Substitutions in a minibinder against pheromone-binding protein 1

The target is pheromone-binding protein 1 from Ichneumonoidea.

Target sequence: MVRVILNYIFLGPLLQTFIVSAKLPDWVPAEIIDMAQGEKGRCMSEHGTTEDMINMVNEGNIPNDPKLTCYMFCLFESFSIIDEDGVLEYGMLTEMFPDDIKAKAESVLSGCAEQPGADNCEKVYKIATCVQSKSPDMWFMI

Starting binder: SPLEHFQRRAALLPEVTEFLIRQRIEALLNAPEITEEAVADARAQIEVIIREYNKLLGMVKREYPKDVARQ

This is the structural model for those sequences.
Amino acid sequence: MVRVILNYIFLGPLLQTFIVSAKLPDWVPAEIIDMAQGEKGRCMSEHGTTEDMINMVNEGNIPNDPKLTCYMFCLFESFSIIDEDGVLEYGMLTEMFPDDIKAKAESVLSGCAEQPGADNCEKVYKIATCVQSKSPDMWFMI
Amino acid sequence: SPLEHFQRRAALLPEVTEFLIRQRIEALLNAPEITEEAVADARAQIEVIIREYNKLLGMVKREYPKDVARQ
Repeated sequence: MVRVILNYIFLGPLLQTFIVSAKLPDWVPAEIIDMAQGEKGRCMSEHGTTEDMINMVNEGNIPNDPKLTCYMFCLFESFSIIDEDGVLEYGMLTEMFPDDIKAKAESVLSGCAEQPGADNCEKVYKIATCVQSKSPDMWFMI
Repeated sequence: SPLEHFQRRAALLPEVTEFLIRQRIEALLNAPEITEEAVADARAQIEVIIREYNKLLGMVKREYPKDVARQ
């Protein structure tokens, strides 16, 4: 009962290693990711954002570059989870988290929701780094 | 245009809300046992989601001129 699949498995681990380095958390619903695609494309185009910059965020490395930070604000604004003053509206956002980490998510997000900055892009950058410092894997970007 | 910007946000917010509500209903219906406690918990979660939707809708409408926000 030995399958030819075992030969392909040798090549698969190398490819998986390359691919896994920049992944969204497994619990993020595919439907949310799909809803975001149009706005992601629009926000990337408006701010000159590259996929590599977004991958850096998901690897835990948030660039302090308007091309990325303004993209983050643009996407958050699209989902109506941040207001025009750059203050995070985390209530609906916490409802997207799995039940077992929802209370932690609310605690971290509420503590980081309002940050100083010269503009909303800088405010979102500081929100992101605040969240990252409290819960390293919580901040991700589609 | 401000109208197009408002319309995109006004369209996306209900889609997210509907998905979150559907997610709670499907989790309840797919559980091995549908208890009274599970039904009450799902209802409470859905009420929270609806409250948050109304709060965000109000926020979005305040960010645009009145003639735009009527949409």

All structures and effects here are computed, not measured, with each outcome drawn from a comparison of predicted interfaces.

The first variant makes L12Y and Q45I in the binder, and computed binding goes down sharply. The tyrosine keeps leucine's contact with target F79 and reaches E39, while position 45 stays marginal. Binder R24 trades a hydrogen bond to the target E95 backbone for a salt bridge with D99, suggesting an unfavorable shift in fit. The starting binder remains the working design.

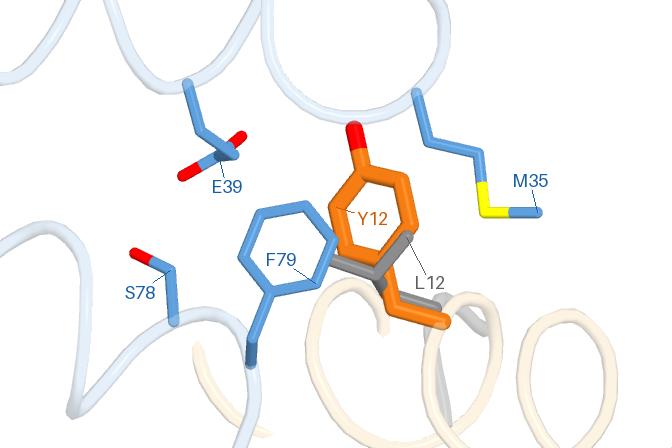
L12Y near target M35, E39, S78 and F79, with the old side chain gray, the new one orange and target residues blue. These views use one predicted model apiece and draw its polar contacts as dashes; the description keeps to bonds found in a majority of the models.

With V16W and E63Y, the modelled interface deteriorates greatly. Binder V16 touches only target F79, whereas tryptophan also reaches I32, I81, M92 and L93. At binder position 63, tyrosine loses the hydrogen bond to the target E84 backbone. Broader hydrophobic contact does not guarantee a better design.

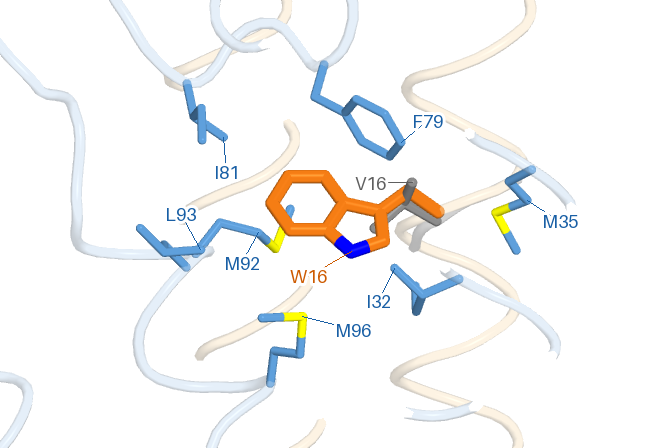
V16W among target I32, F79, I81, M92 and L93.

M59R with Y64H is expected to reduce affinity substantially. Binder M59 lies against target S80, I82, D83 and E89. Arginine gains a salt bridge to E89 but gives up packing on S80 and I82, possibly a poor exchange. Binder position 64 makes no lasting contact in either form.

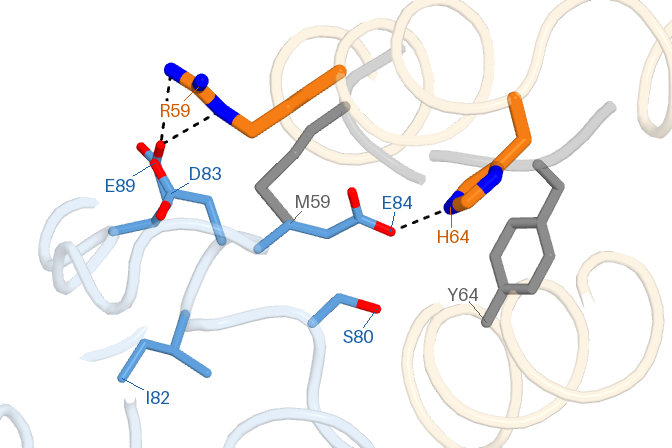
M59R and Y64H with target S80, I82, D83, E84 and E89.

Pairing M59R with N54E also lowers computed binding, though less steeply. Here the arginine adds hydrogen bonds to the backbone of target S80 and I82, but binder E63 loses its bond to target E84. Binder position 54 stays off the interface.

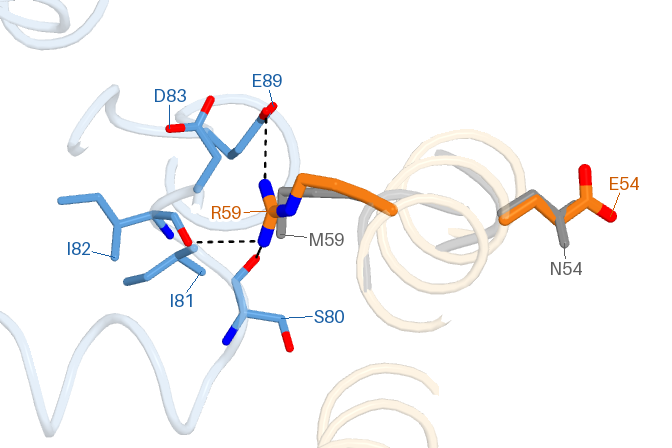
M59R and N54E with target S80, I82, D83 and E89.

R8E and L20I bring a large fall in computed binding, and the variant cannot be placed reliably. In the working design, R8 pairs with target E39, and L20 nestles against target M92, E95 and M96. Charge reversal could repel E39, and isoleucine's branching could spoil the fit, but the effects cannot be separated.

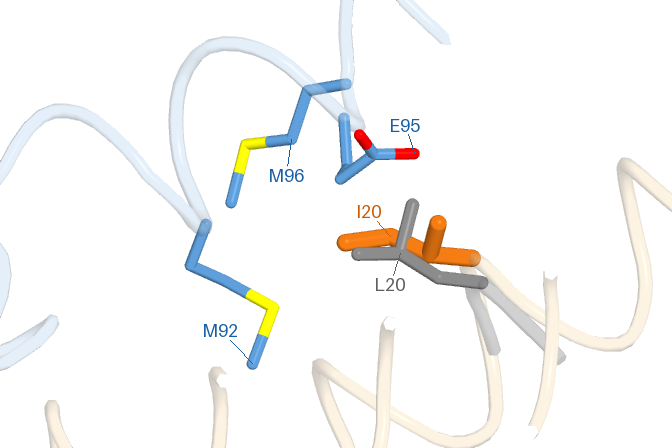
L20I laid onto the earlier pose, beside target M92, E95 and M96.

The modelled interface deteriorates severely with R9P and K55R, leaving the binding position uncertain. Binder R9 normally hydrogen bonds to the target E77 backbone, while K55 only grazes target E89. Proline cannot donate that bond and may also distort the first helix.

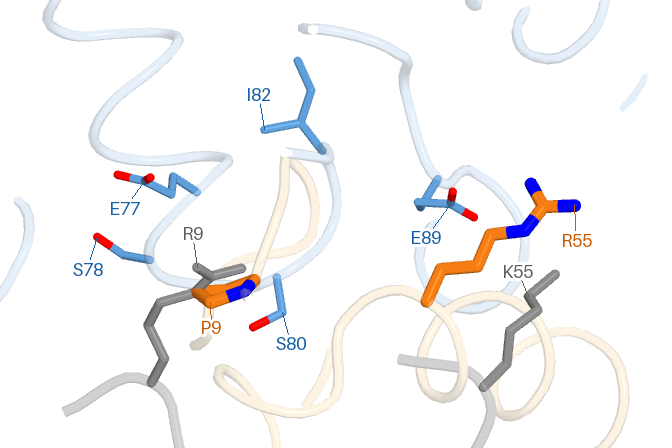
R9P and K55R laid onto the earlier pose, near target E77, S78 and E89.

M59F with E63Y is expected to reduce affinity greatly. No dependable arrangement emerges, so the new contacts are unknown. Rigid rings may be poor replacements for the binder's flexible methionine and for the glutamate that bonds to the target E84 backbone.

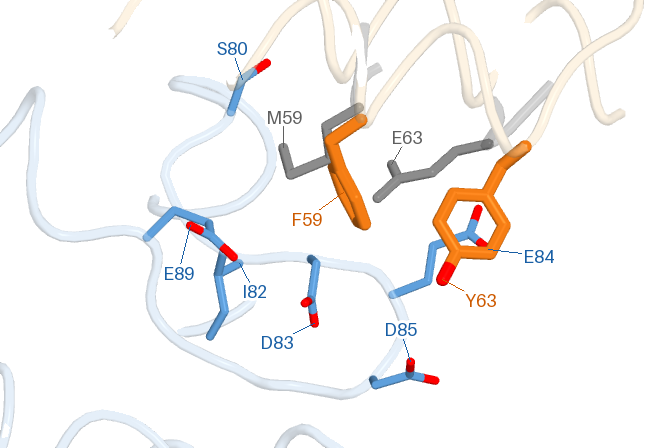
M59F and E63Y with target S80, I82, D83, E84 and E89.

Computed binding drops steeply for L13Q and M59Q, again without a trustworthy placement. Binder L13 only brushes target S80, so suspicion falls on replacing the well-packed M59 with a polar amide, although L13Q may contribute. The working design is still the starting sequence.

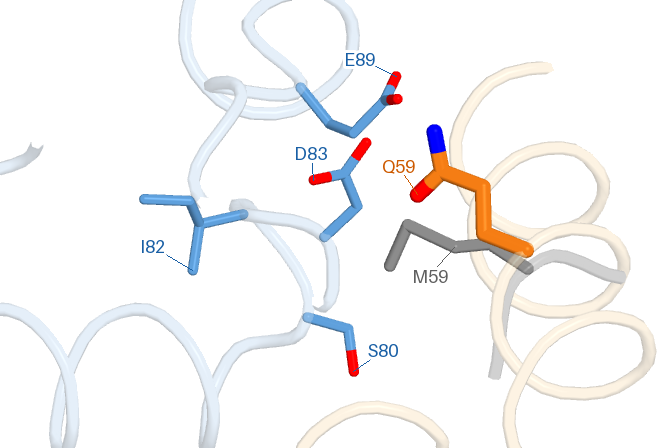
M59Q laid onto the earlier pose, beside target S80, I82, D83 and E89.

With E15K and V48H, the modelled interface improves. Lysine rests against target M35, which the glutamate scarcely reached, and its charge may suit this acidic surface. Histidine preserves valine's packing on target E95 and adds a hydrogen bond to it. Either could explain the gain, and both enter the working design.

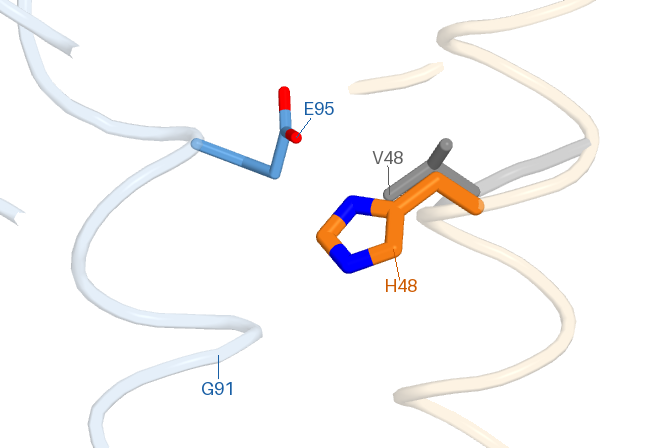
V48H beside target G91 and E95.

R9Y and K55M send computed binding far down, and the complex has no reliable geometry. In the working design, R9 bonds to the target E77 backbone and K55 now forms a salt bridge with target E89. Removing both positive charges plausibly weakens attraction to the target.

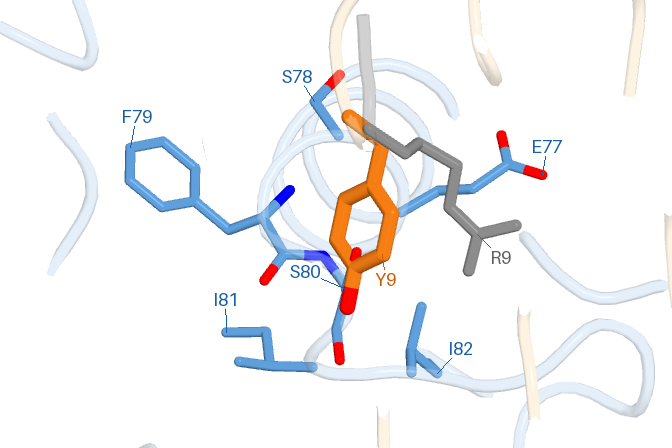
R9Y laid onto the earlier pose, near target E77, S78, F79 and S80.

L12T and V16A are expected to reduce affinity markedly. Threonine keeps leucine's contact with target F79 but loses M35, while alanine leaves F79 and only skims M35. The salt bridge from binder R8 to target E39 also disappears. These smaller side chains probably underfill the hydrophobic patch.

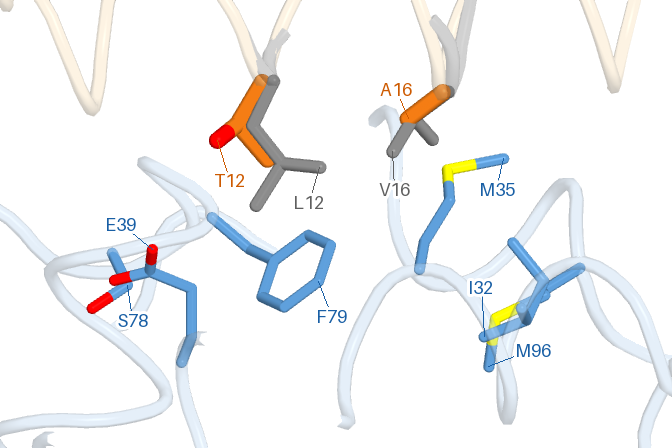
L12T and V16A with target I32, M35, E39 and F79.

E26D and D41S leave computed binding essentially unchanged. Binder position 26 has no stable partner before or after. Serine removes a negative charge near target D99, but that repulsion apparently matters little. Neither substitution is kept.

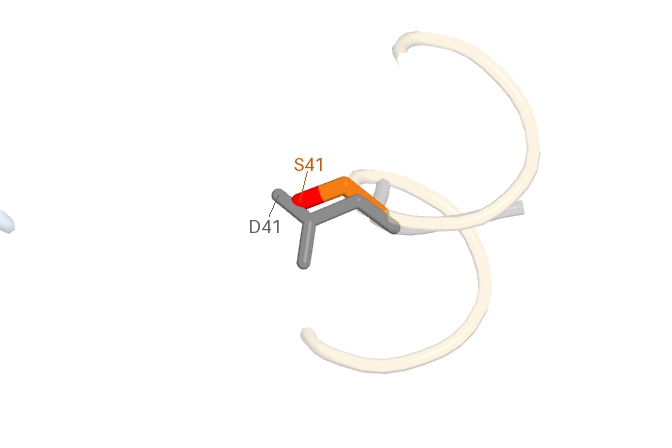
D41S, with no target residue close enough to draw.

Under R9Q and V60L, the modelled interface deteriorates. Glutamine retains arginine's contacts with target E77 and S78 and adds a hydrogen bond to S80, which binder position 60 still barely reaches. The contacts do not explain the loss, though the missing positive charge might.

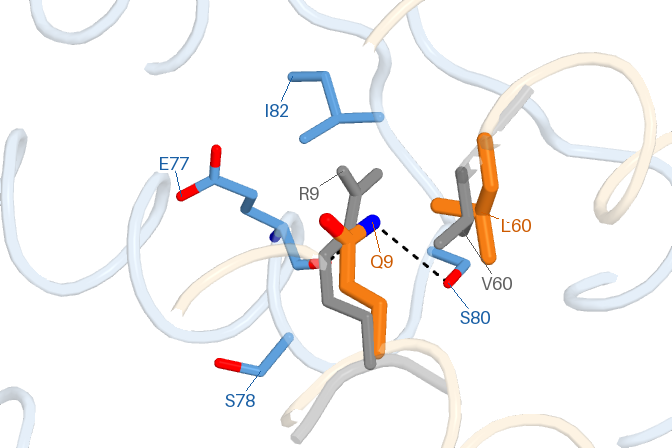
R9Q and V60L with target E77, S78, S80 and I82.

V60I with P65K is expected to enhance affinity. Isoleucine, like valine, only grazes target S80, and binder position 65 has no steady contact, so direct interactions offer no explanation. Replacing proline may stabilize the end of the second helix, and lysine may complement the target's acidity. Both substitutions join the working design.

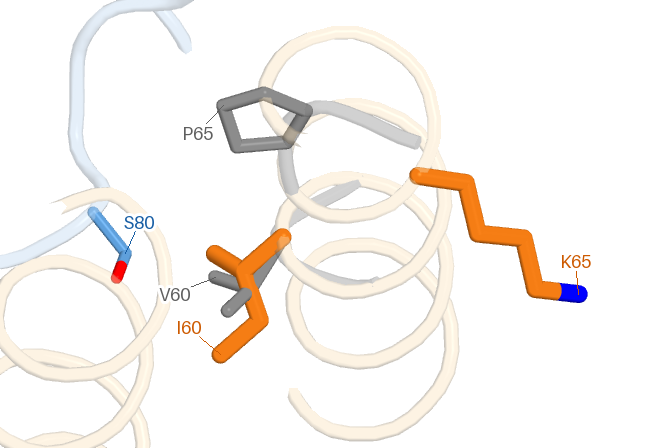
V60I and P65K with target S80.

Computed binding holds about level with E52S and K55R. Serine keeps contact with target M92 but not G91, and arginine forms a salt bridge with target E89, which K55 only brushes in the current working design. Binder Q45 loses a hydrogen bond to target K102. Gains and losses may cancel, and the pair is set aside.

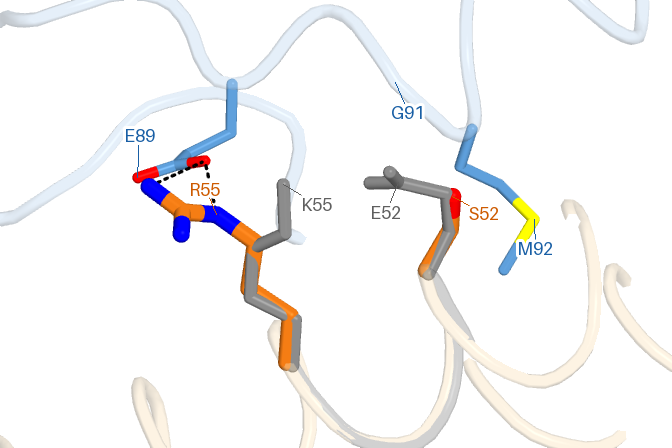
E52S and K55R beside target E89, G91 and M92.

R9S and E63R make computed binding go down. The new arginine forms salt bridges with target E77 and E84, yet both substituted positions lose their hydrogen bonds to the backbone of those residues. Binder R8 also parts from target E39. Charge pairing seems insufficient to replace these interactions.

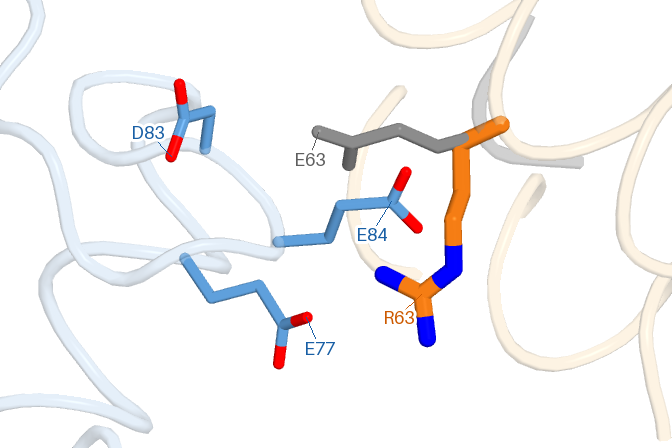
E63R with target E77, D83 and E84.

The modelled interface worsens with Q45I and E63L. These nonpolar side chains cannot maintain the hydrogen bonds to target K102 and the E84 backbone, respectively, and binder H5 loses hold of target E77. New salt bridges elsewhere apparently do not compensate.

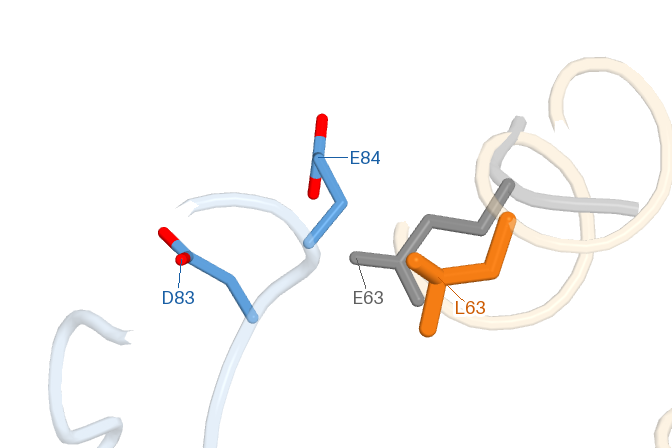
E63L beside target D83 and E84.

V16P and E63N are expected to reduce affinity. Proline contacts target M35 and M96 instead of F79, and binder F19 slips off target P29 and I32, perhaps because the helix is distorted. Asparagine still touches target E84 but lacks the backbone bond.

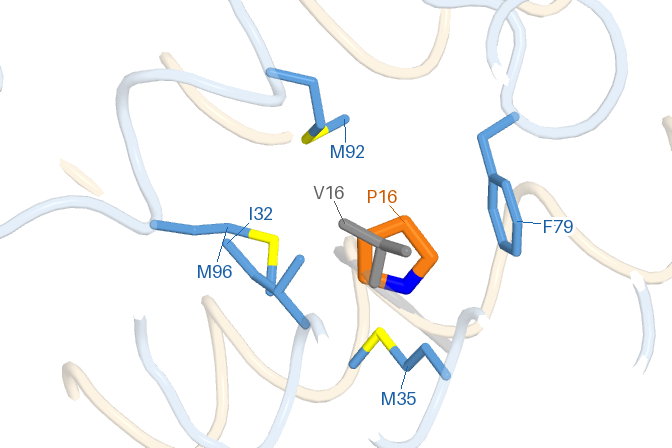
V16P among target I32, M35, F79, M92 and M96.

The best design therefore carries E15K, V48H, V60I and P65K. Its interface is confidently modelled, and its predicted binding is far better than that of the starting binder.

Final sequence: SPLEHFQRRAALLPKVTEFLIRQRIEALLNAPEITEEAVADARAQIEHIIREYNKLLGMIKREYKKDVARQ

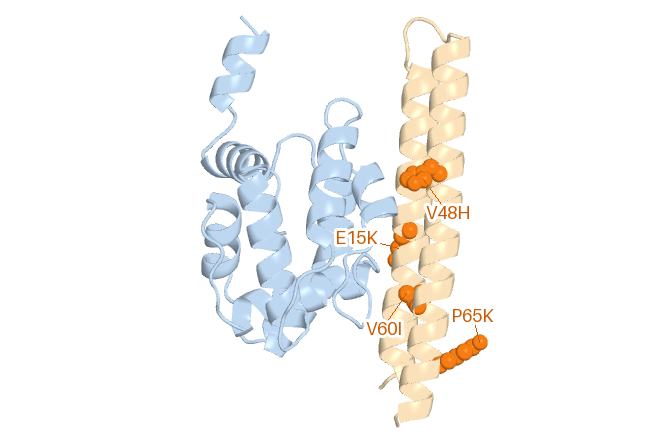
The final complex, with the target pale blue, the binder pale orange and the substituted side chains as orange spheres.

The predictions favor a binder with a closely fitted hydrophobic center. Binder L12, V16, F19 and L20 cover target I32, M35, F79, M92 and M96, while binder L56 and M59 extend the packing toward target E89. Medium-sized aliphatic residues at 12 and 16 and methionine at 59 fare best among those tried.

Around this center, the predictions favor positive charges and hydrogen bonds facing the target's acidic residues. Binder R8, R22 and R24 pair with target E39, E31 and E95, respectively, and binder K66 and R70 pair with target E84. Binder R9 and E63 bond to the target backbone at E77 and E84, with glutamate at 63 preferred despite the nearby like charge. In the binder, K15 with H48 and I60 with K65 are supported as pairs.

Because every variant changes two residues, advice on single positions remains an inference. With that caution, the predictions argue against enlarging or shrinking the binder's central hydrophobic residues, putting proline at 9 or 16, removing the arginines at 8 and 9, or trading the backbone bond at 63 for bulk or charge.